# Nanobody recognition of a flagellar FlbD family protein

The target is a flagellar FlbD family protein from Micrococcales.

Target sequence: MITVTRRNGTAFALNPDLIERVEATPDTVITLVSGTKYVVSESVQQIVDEVCQFRASVLMATAHPAPPSSPRVRLHSVSNSEK

Starting nanobody, numbered sequentially along its chain: EVQLVESGGGLVQPGGSLRLSCAASGFQFSIYYMSWVRQAPGKGLEWIGRILILDLTDYNPSLKSLVTISRDNSKNTLYLQMNSLRAEDTATYYCARRIFLGGNSPAAILSSLRYWGQGTTVTVSS

Folding the sequences together gives this model.
């Protein structure tokens, strides 16, 4: 889920898997695959960032601490955030 | 454990500039939104701004012309550049990280901040 804000200031959680496109015209409009549209106060770039942050957080939540050696000594991957 | 340590505060003359640093540890710095917040003596908390994971910055509109937020992910360090400082900018400055996804207004961002540094004090006087 990502958080988005209606023009009246009310926030809600949106499933980013349902987003078809995001456009500025000049207000930011989120169009869902259903055809439903939301006008939001976040910029297009903020929505892209929120989706990116959500995807990154899901991957970190599923991350195994190590294959045969610790990721913090063997790989150039993103380090564990829980330590 | 999550640790945030601010530095770079001190005495500055009106019209001067200052860069604050926040050293972060105990989490994967590059994938978290990081905020700067200040508290003037005897006043409430004021959200200054934040940096998002694609390095987009989002500022309190009242402070936007005075501040620049940046970070260096290779050093796990957040920065606040302040320019044209005035006496009203005298405050303790904190870096903070949110624990959950919240709203994007200044008040909603403040209520979402869970991990805070100890603060660094900036005094602007002649």
């Amino acid at each position: 889920m990502i958080t988005v804000t209606r023009r009246n200031g009310t926030a809600f959680a949106l499933n980013p898997d349902l987003i078809e496109r995001v456009e500025a015209t000049p207000d930011t409009v989120i169009t869902l695959v259903s055809g439903t549209k939301y006008v939001v106060s976040e910029s297009v770039q903020q929505i892209v960032d929120e989706v990116c942050q959500f995807r990154a957080s899901v991957l970190m939540a599923t991350a195994h601490p190590a294959p045969p050696s610790s990721p913090r000594v063997r790989l150039h991957s993103v380090s564990n955030s829980e330590k | 454990e999550v640790q945030l340590v601010e530095s770079g505060g001190g005495l500055v003359q009106p019209g001067g500039s200052l860069r604050l640093s926040c050293a972060a540890s105990g989490f994967q710095f590059s994938i978290y939104y990081m905020s700067w917040v200040r508290q003037a003596p005897g006043k409430g908390l004021e959200w200054i701004g934040r940096i998002l994971i694609l390095d987009l910055t989002d500022y309190n509109p009242s402070l936007k012309s005075l501040v620049t937020i940046s970070r260096d992910n290779s050093k796990n360090t957040l920065y606040l550049q302040m320019n044209s400082l005035r006496a009203e900018d005298t405050a303790t400055y904190y870096c903070a990280r949110r624990i959950f996804l919240g709203g994007n207004s200044p008040a909603a961002i403040l209520s979402s901040l869970r991990y805070w540094g100890q603060g660094t004090t900036v005094t602007v006087s002649s």

All structures and effects on binding described here are computed predictions, not measurements.

## The CDR1 loop

The Q28P/I31L variant is predicted to fall far short of the starting design in binding. Both original binder residues lie against target Met60, and Ile31 also touches Ala56 and makes a backbone hydrogen bond to Gln53, all on the target's helical surface. The candidate has no reliable placement on the target. Proline may constrain the loop, or leucine's different branching may spoil the fit, but the two effects cannot be separated.

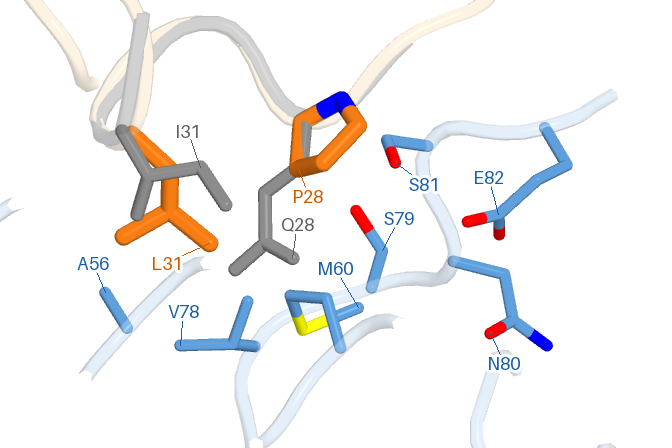
Q28P/I31L near target Ala56, Met60 and Val78 to Glu82, with old side chains in gray, new ones in orange and target residues in blue. These views use one predicted model apiece and draw its polar contacts as dashes; only those that persist from model to model count as bonds in the text.

F27E is expected to make the nanobody bind far worse. Binder Phe27 has no lasting contact with the target, yet with glutamate in its place the binding geometry becomes uncertain. Lost contacts do not explain this, though the ring may support the shape of CDR1.

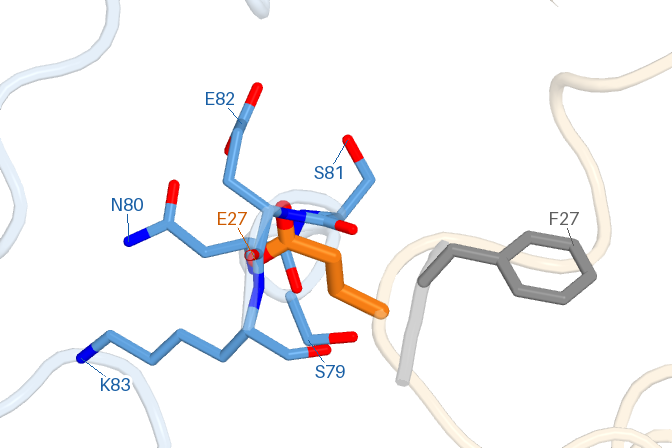
F27E with target residues Ser79 to Lys83.

Y33R appears to impair binding in the model. Binder Tyr33 hydrogen-bonds to target Asp49 and rests against both Asp49 and Gln53. Arginine could in principle pair with the aspartate, but no dependable arrangement emerges, suggesting that a flat ring with a hydroxyl suits this site better than a flexible positive side chain.

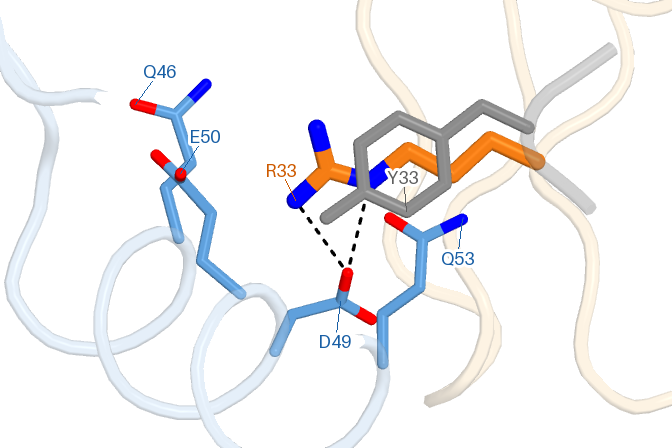
Y33R with target Gln46, Asp49, Glu50 and Gln53.

The Y32T variant's predicted binding greatly underperforms the running best, still the starting design. Binder Tyr32 makes no steady contact, and the threonine candidate cannot be positioned with confidence. As with Phe27, the aromatic side chain may help to hold the contacting parts of the loop in place.

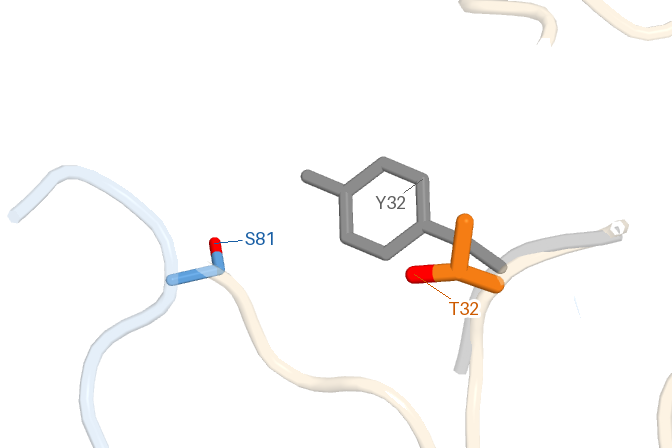
Y32T with target Ser81.

## CDR2 and its neighboring loops

L52H/I53V makes the nanobody a far poorer binder in the prediction. In the running best, binder Leu52 leans on target Asp49, while binder Ile53 hydrogen-bonds to Asp49 through its backbone and covers Cys52 and Gln53. The candidate's contacts are uncertain. Histidine adds polarity and valine removes a carbon, and either might loosen this close fit.

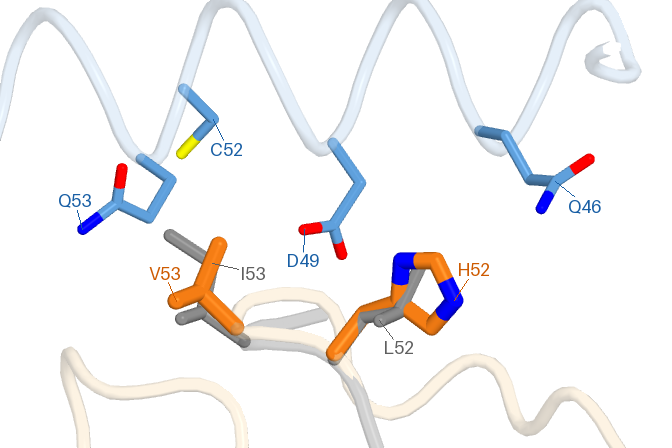
L52H/I53V with target Gln46, Asp49, Cys52 and Gln53.

D55G/I99P appears to improve predicted binding greatly. Binder position 55 in CDR2 only grazes target Asp49 before and after, and position 99 in CDR3 has no steady contact in either form, so direct contacts do not explain the gain. Glycine may relieve repulsion from Asp49 or ease a turn, and proline may hold CDR3 in a useful shape. Neither can be credited alone, and both are carried forward in the new running best.

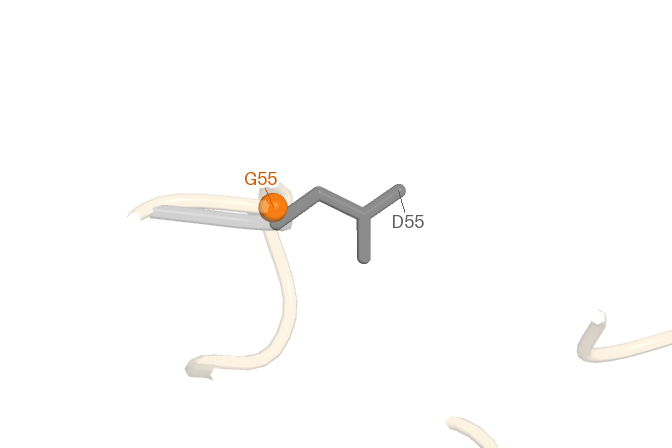
D55G, with no target residue close enough to be drawn.

On this new background, the Y33R variant's computed binding falls far below the running best. Binder Tyr33 here has its earlier contacts plus a hydrogen bond to the backbone of target Glu50. Arginine forms a salt bridge with target Asp49 and both touches and hydrogen-bonds to Gln53, but the Glu50 bond and the packing on Asp49 are lost, and the nanobody shifts. The charge pair seems a poor exchange for the fit of the ring.

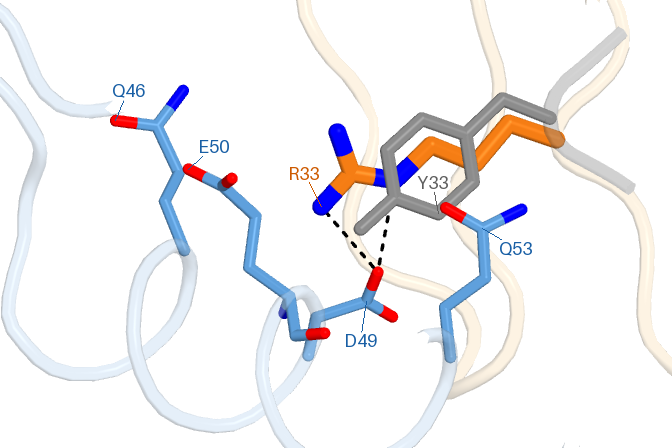
Y33R beside target Gln46, Asp49, Glu50 and Gln53.

## The CDR3 loop

F100S is predicted to make the nanobody bind much worse. In the running best, binder Phe100 lies across target Gln53 and Ser57, whereas the serine candidate finds no convincing position. A small polar side chain probably cannot replace the broad surface that the ring offers the helix.

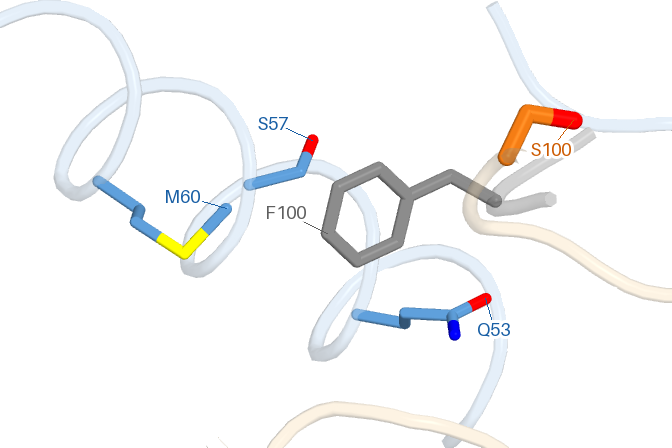
F100S with target Gln53, Ser57 and Met60.

R114L appears to weaken modelled binding. Neither arginine nor leucine at this binder position keeps a contact with the target, so the contacts leave the result unexplained. A hydrophobic side chain may be less suited than a polar one to this end of CDR3.

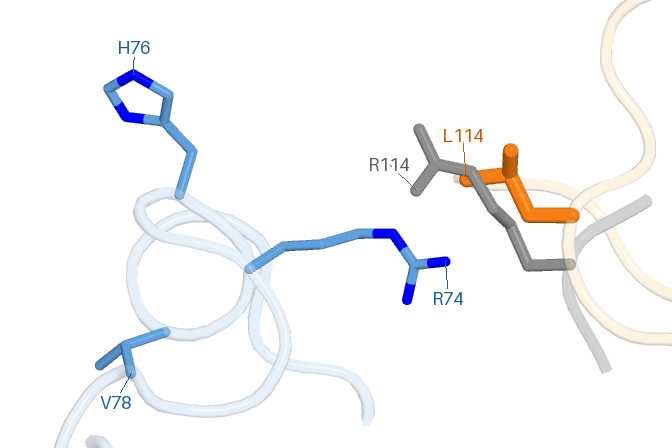
R114L with target Arg74, His76 and Val78.

## The helical surface around target Asp49

The L54K variant is predicted to trail the running best by a wide margin. Binder Leu54 makes a backbone hydrogen bond to target Asp49 and nestles against Asp49 and Cys52. Although lysine would complement the aspartate's charge, the candidate has no well-defined binding mode. Hydrophobic packing seems to matter more here than charge.

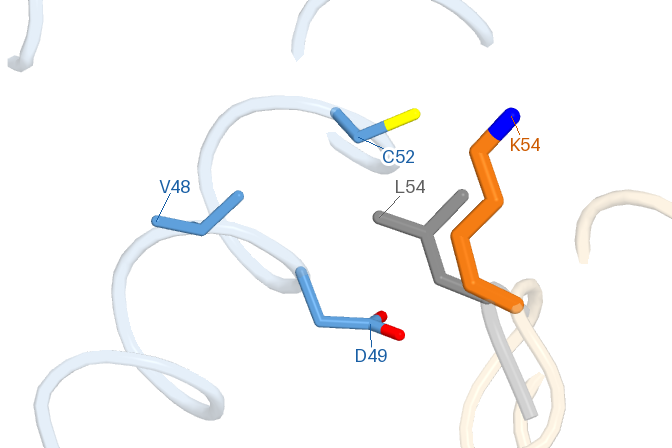
L54K with target Val48, Asp49 and Cys52.

I53H/G102Y is expected to leave the nanobody binding far worse. The mutations affect two parts of the interface: binder Ile53 meets the target helix at Asp49, Cys52 and Gln53, and binder Gly102 forms a backbone hydrogen bond to Thr3 on a target strand. The candidate cannot be reliably placed. Histidine may fit the helix poorly, or tyrosine may crowd the approach to the strand.

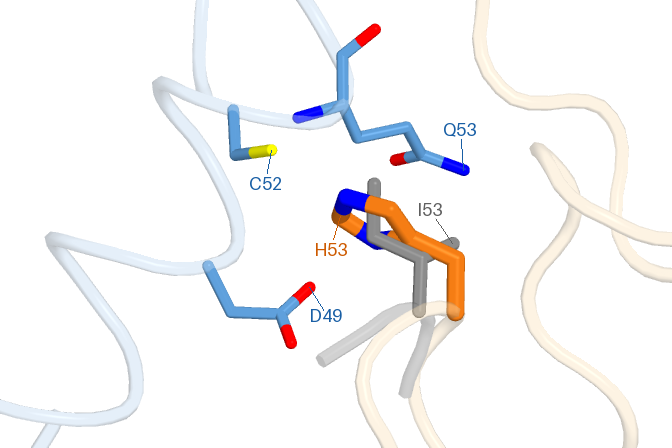
I53H with target Asp49, Cys52 and Gln53.

Y32S/L52Y appears to impair predicted binding severely. In the running best, binder Tyr32 just brushes target Gln53, and binder Leu52 sits against target Asp49. No trustworthy contacts can be assigned to their replacements. The result agrees with the earlier loss of the ring in Y32T, although extra bulk at position 52 could also contribute.

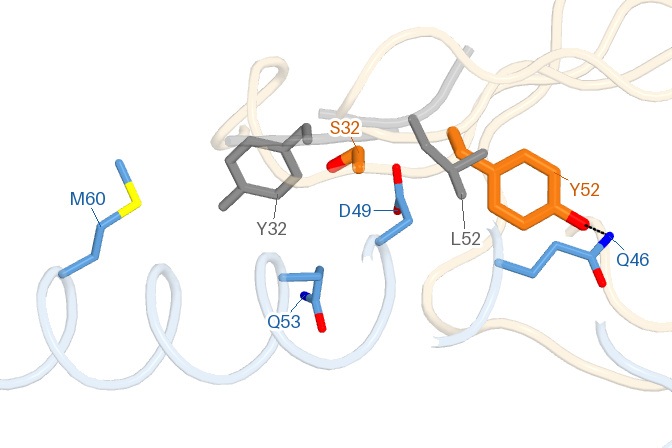
Y32S/L52Y with target Gln46, Asp49, Gln53 and Met60.

The L52K/L56S variant's modelled binding is far weaker than that of the running best. The two binder leucines cover adjoining parts of the helix, Leu52 at target Asp49 and Leu56 at target Gln45 and Gln46. With both made polar, the placement becomes uncertain. These target residues are polar too, but their carbon atoms plausibly offer a packing surface that leucine uses well.

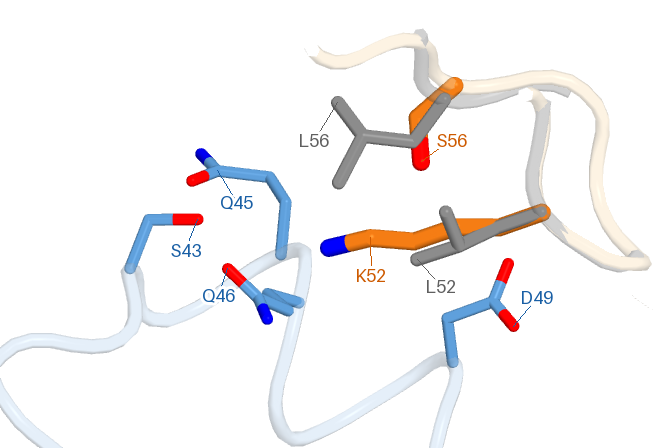
L52K/L56S with target Ser43, Gln45, Gln46 and Asp49.

## Helix contacts and the periphery of CDR3

F100P/S111R is computed to make binding much worse. It removes the binder ring that covers target Gln53 and Ser57 and adds a charge at binder Ser111, which has no regular contact. The candidate's position on the target is unresolved. Given F100S, losing the ring could be enough, but an effect of the arginine cannot be excluded.

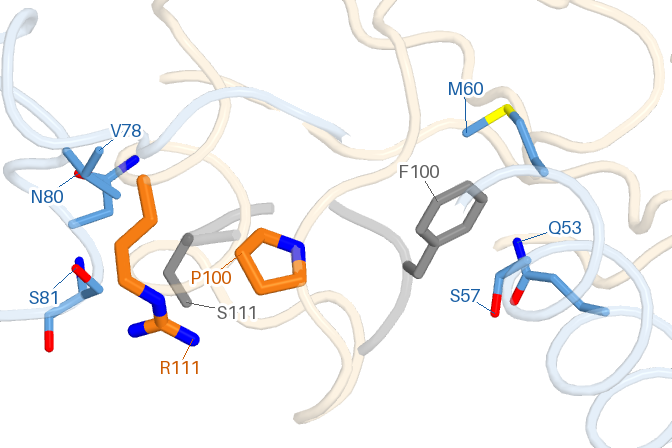
F100P/S111R with target Gln53, Ser57, Met60, Val78, Asn80 and Ser81.

R114E appears to leave predicted binding about the same, and the mutation is not kept. Like arginine, glutamate at this binder position makes no lasting contact with the target. The site therefore seems not to need a positive charge.

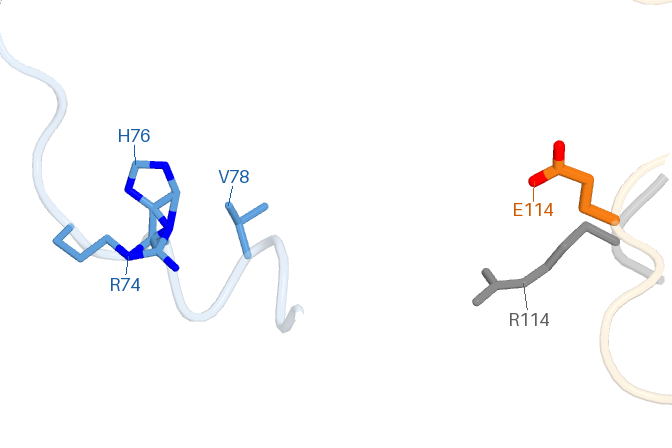
R114E with target Arg74, His76 and Val78.

The L54Y/S111A variant greatly underperforms the running best in predicted binding. Binder Leu54 fits against target Asp49 and Cys52, while binder Ser111 has no steady partner, and the candidate yields no credible arrangement. Together with L54K, this suggests that position 54 prefers a compact aliphatic side chain, although the tyrosine is not tested alone.

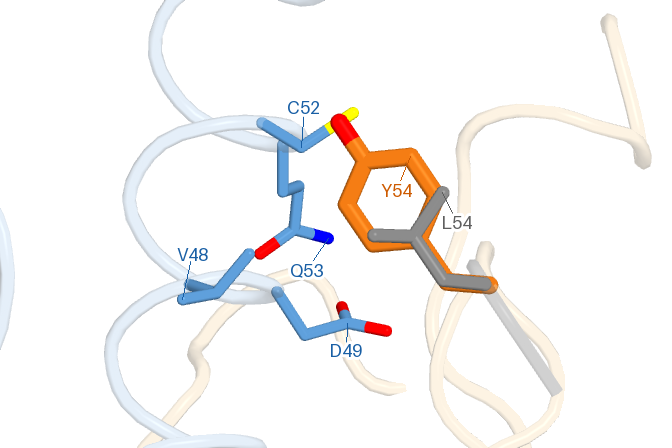
L54Y with target Val48, Asp49, Cys52 and Gln53.

R114D is predicted to make the nanobody bind better, and it joins the running best. Binder position 114 still has no steady contact, but two appear elsewhere: binder Tyr33 packs against target Glu50, and binder Leu101 makes a backbone hydrogen bond to target Thr3. Negative charge alone is an unlikely cause, since glutamate brings no clear gain. The shorter aspartate may instead influence how CDR3 settles against the target.

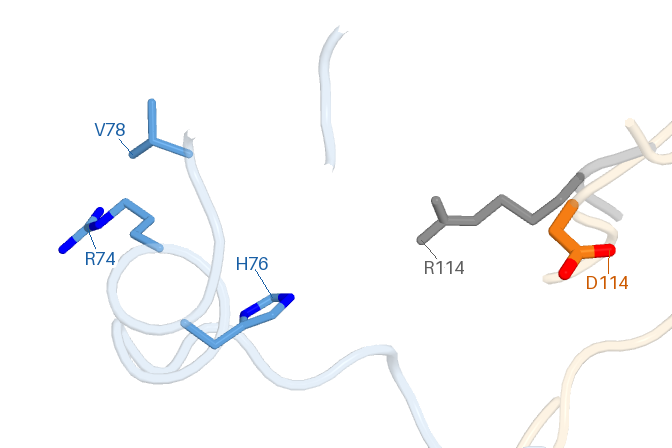
R114D with target Arg74, His76 and Val78.

## The interface as a whole

The best design overall carries D55G/I99P/R114D. It is predicted to bind far better than the starting nanobody, and its interface is modelled with confidence.

Final sequence: EVQLVESGGGLVQPGGSLRLSCAASGFQFSIYYMSWVRQAPGKGLEWIGRILILGLTDYNPSLKSLVTISRDNSKNTLYLQMNSLRAEDTATYYCARRPFLGGNSPAAILSSLDYWGQGTTVTVSS

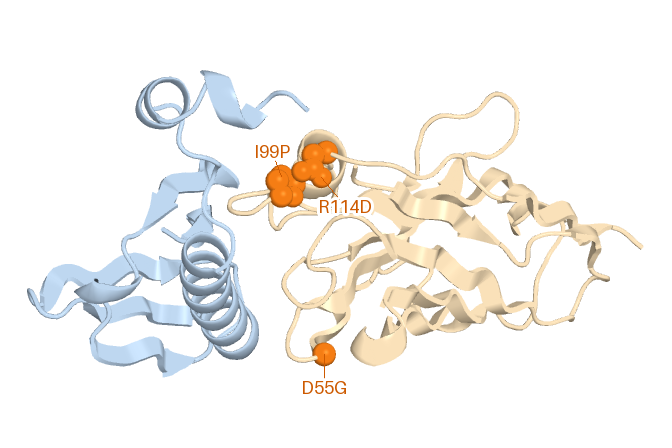
The whole final complex, with the target in pale blue, the binder in pale orange and the side chains changed by D55G/I99P/R114D as orange spheres.

The predictions favor a binder that covers the target's helical surface from Gln45 to Met60 with aliphatic and aromatic side chains. Target Asp49 is the center, accepting hydrogen bonds from binder Tyr33 and the backbones of Ile53 and Leu54. The clearest side-chain preferences at this surface, each supported by a single mutation, are tyrosine at 33, leucine at 54 and phenylalanine at 100. Binder Gln28, Ile31, Leu52, Ile53 and Leu56 complete the packing, though the evidence for them comes from paired mutations.

CDR3 adds a second attachment. Binder Leu101 lies against target Met1 and Ile2, and binder Leu101, Gly102 and Asn104 all hydrogen-bond to target Thr3. Asn104 also bonds to target Glu42 and Glu50, and binder Arg98 forms a salt bridge with Glu50.

Away from the main contacts, the predictions favor aromatic residues at binder positions 27 and 32, Gly55 together with Pro99, and aspartate at 114. They disfavor shrinking the aromatic side chains, placing leucine at 114, and replacing the packing residues around target Asp49 with lysine or arginine, even where a salt bridge can form.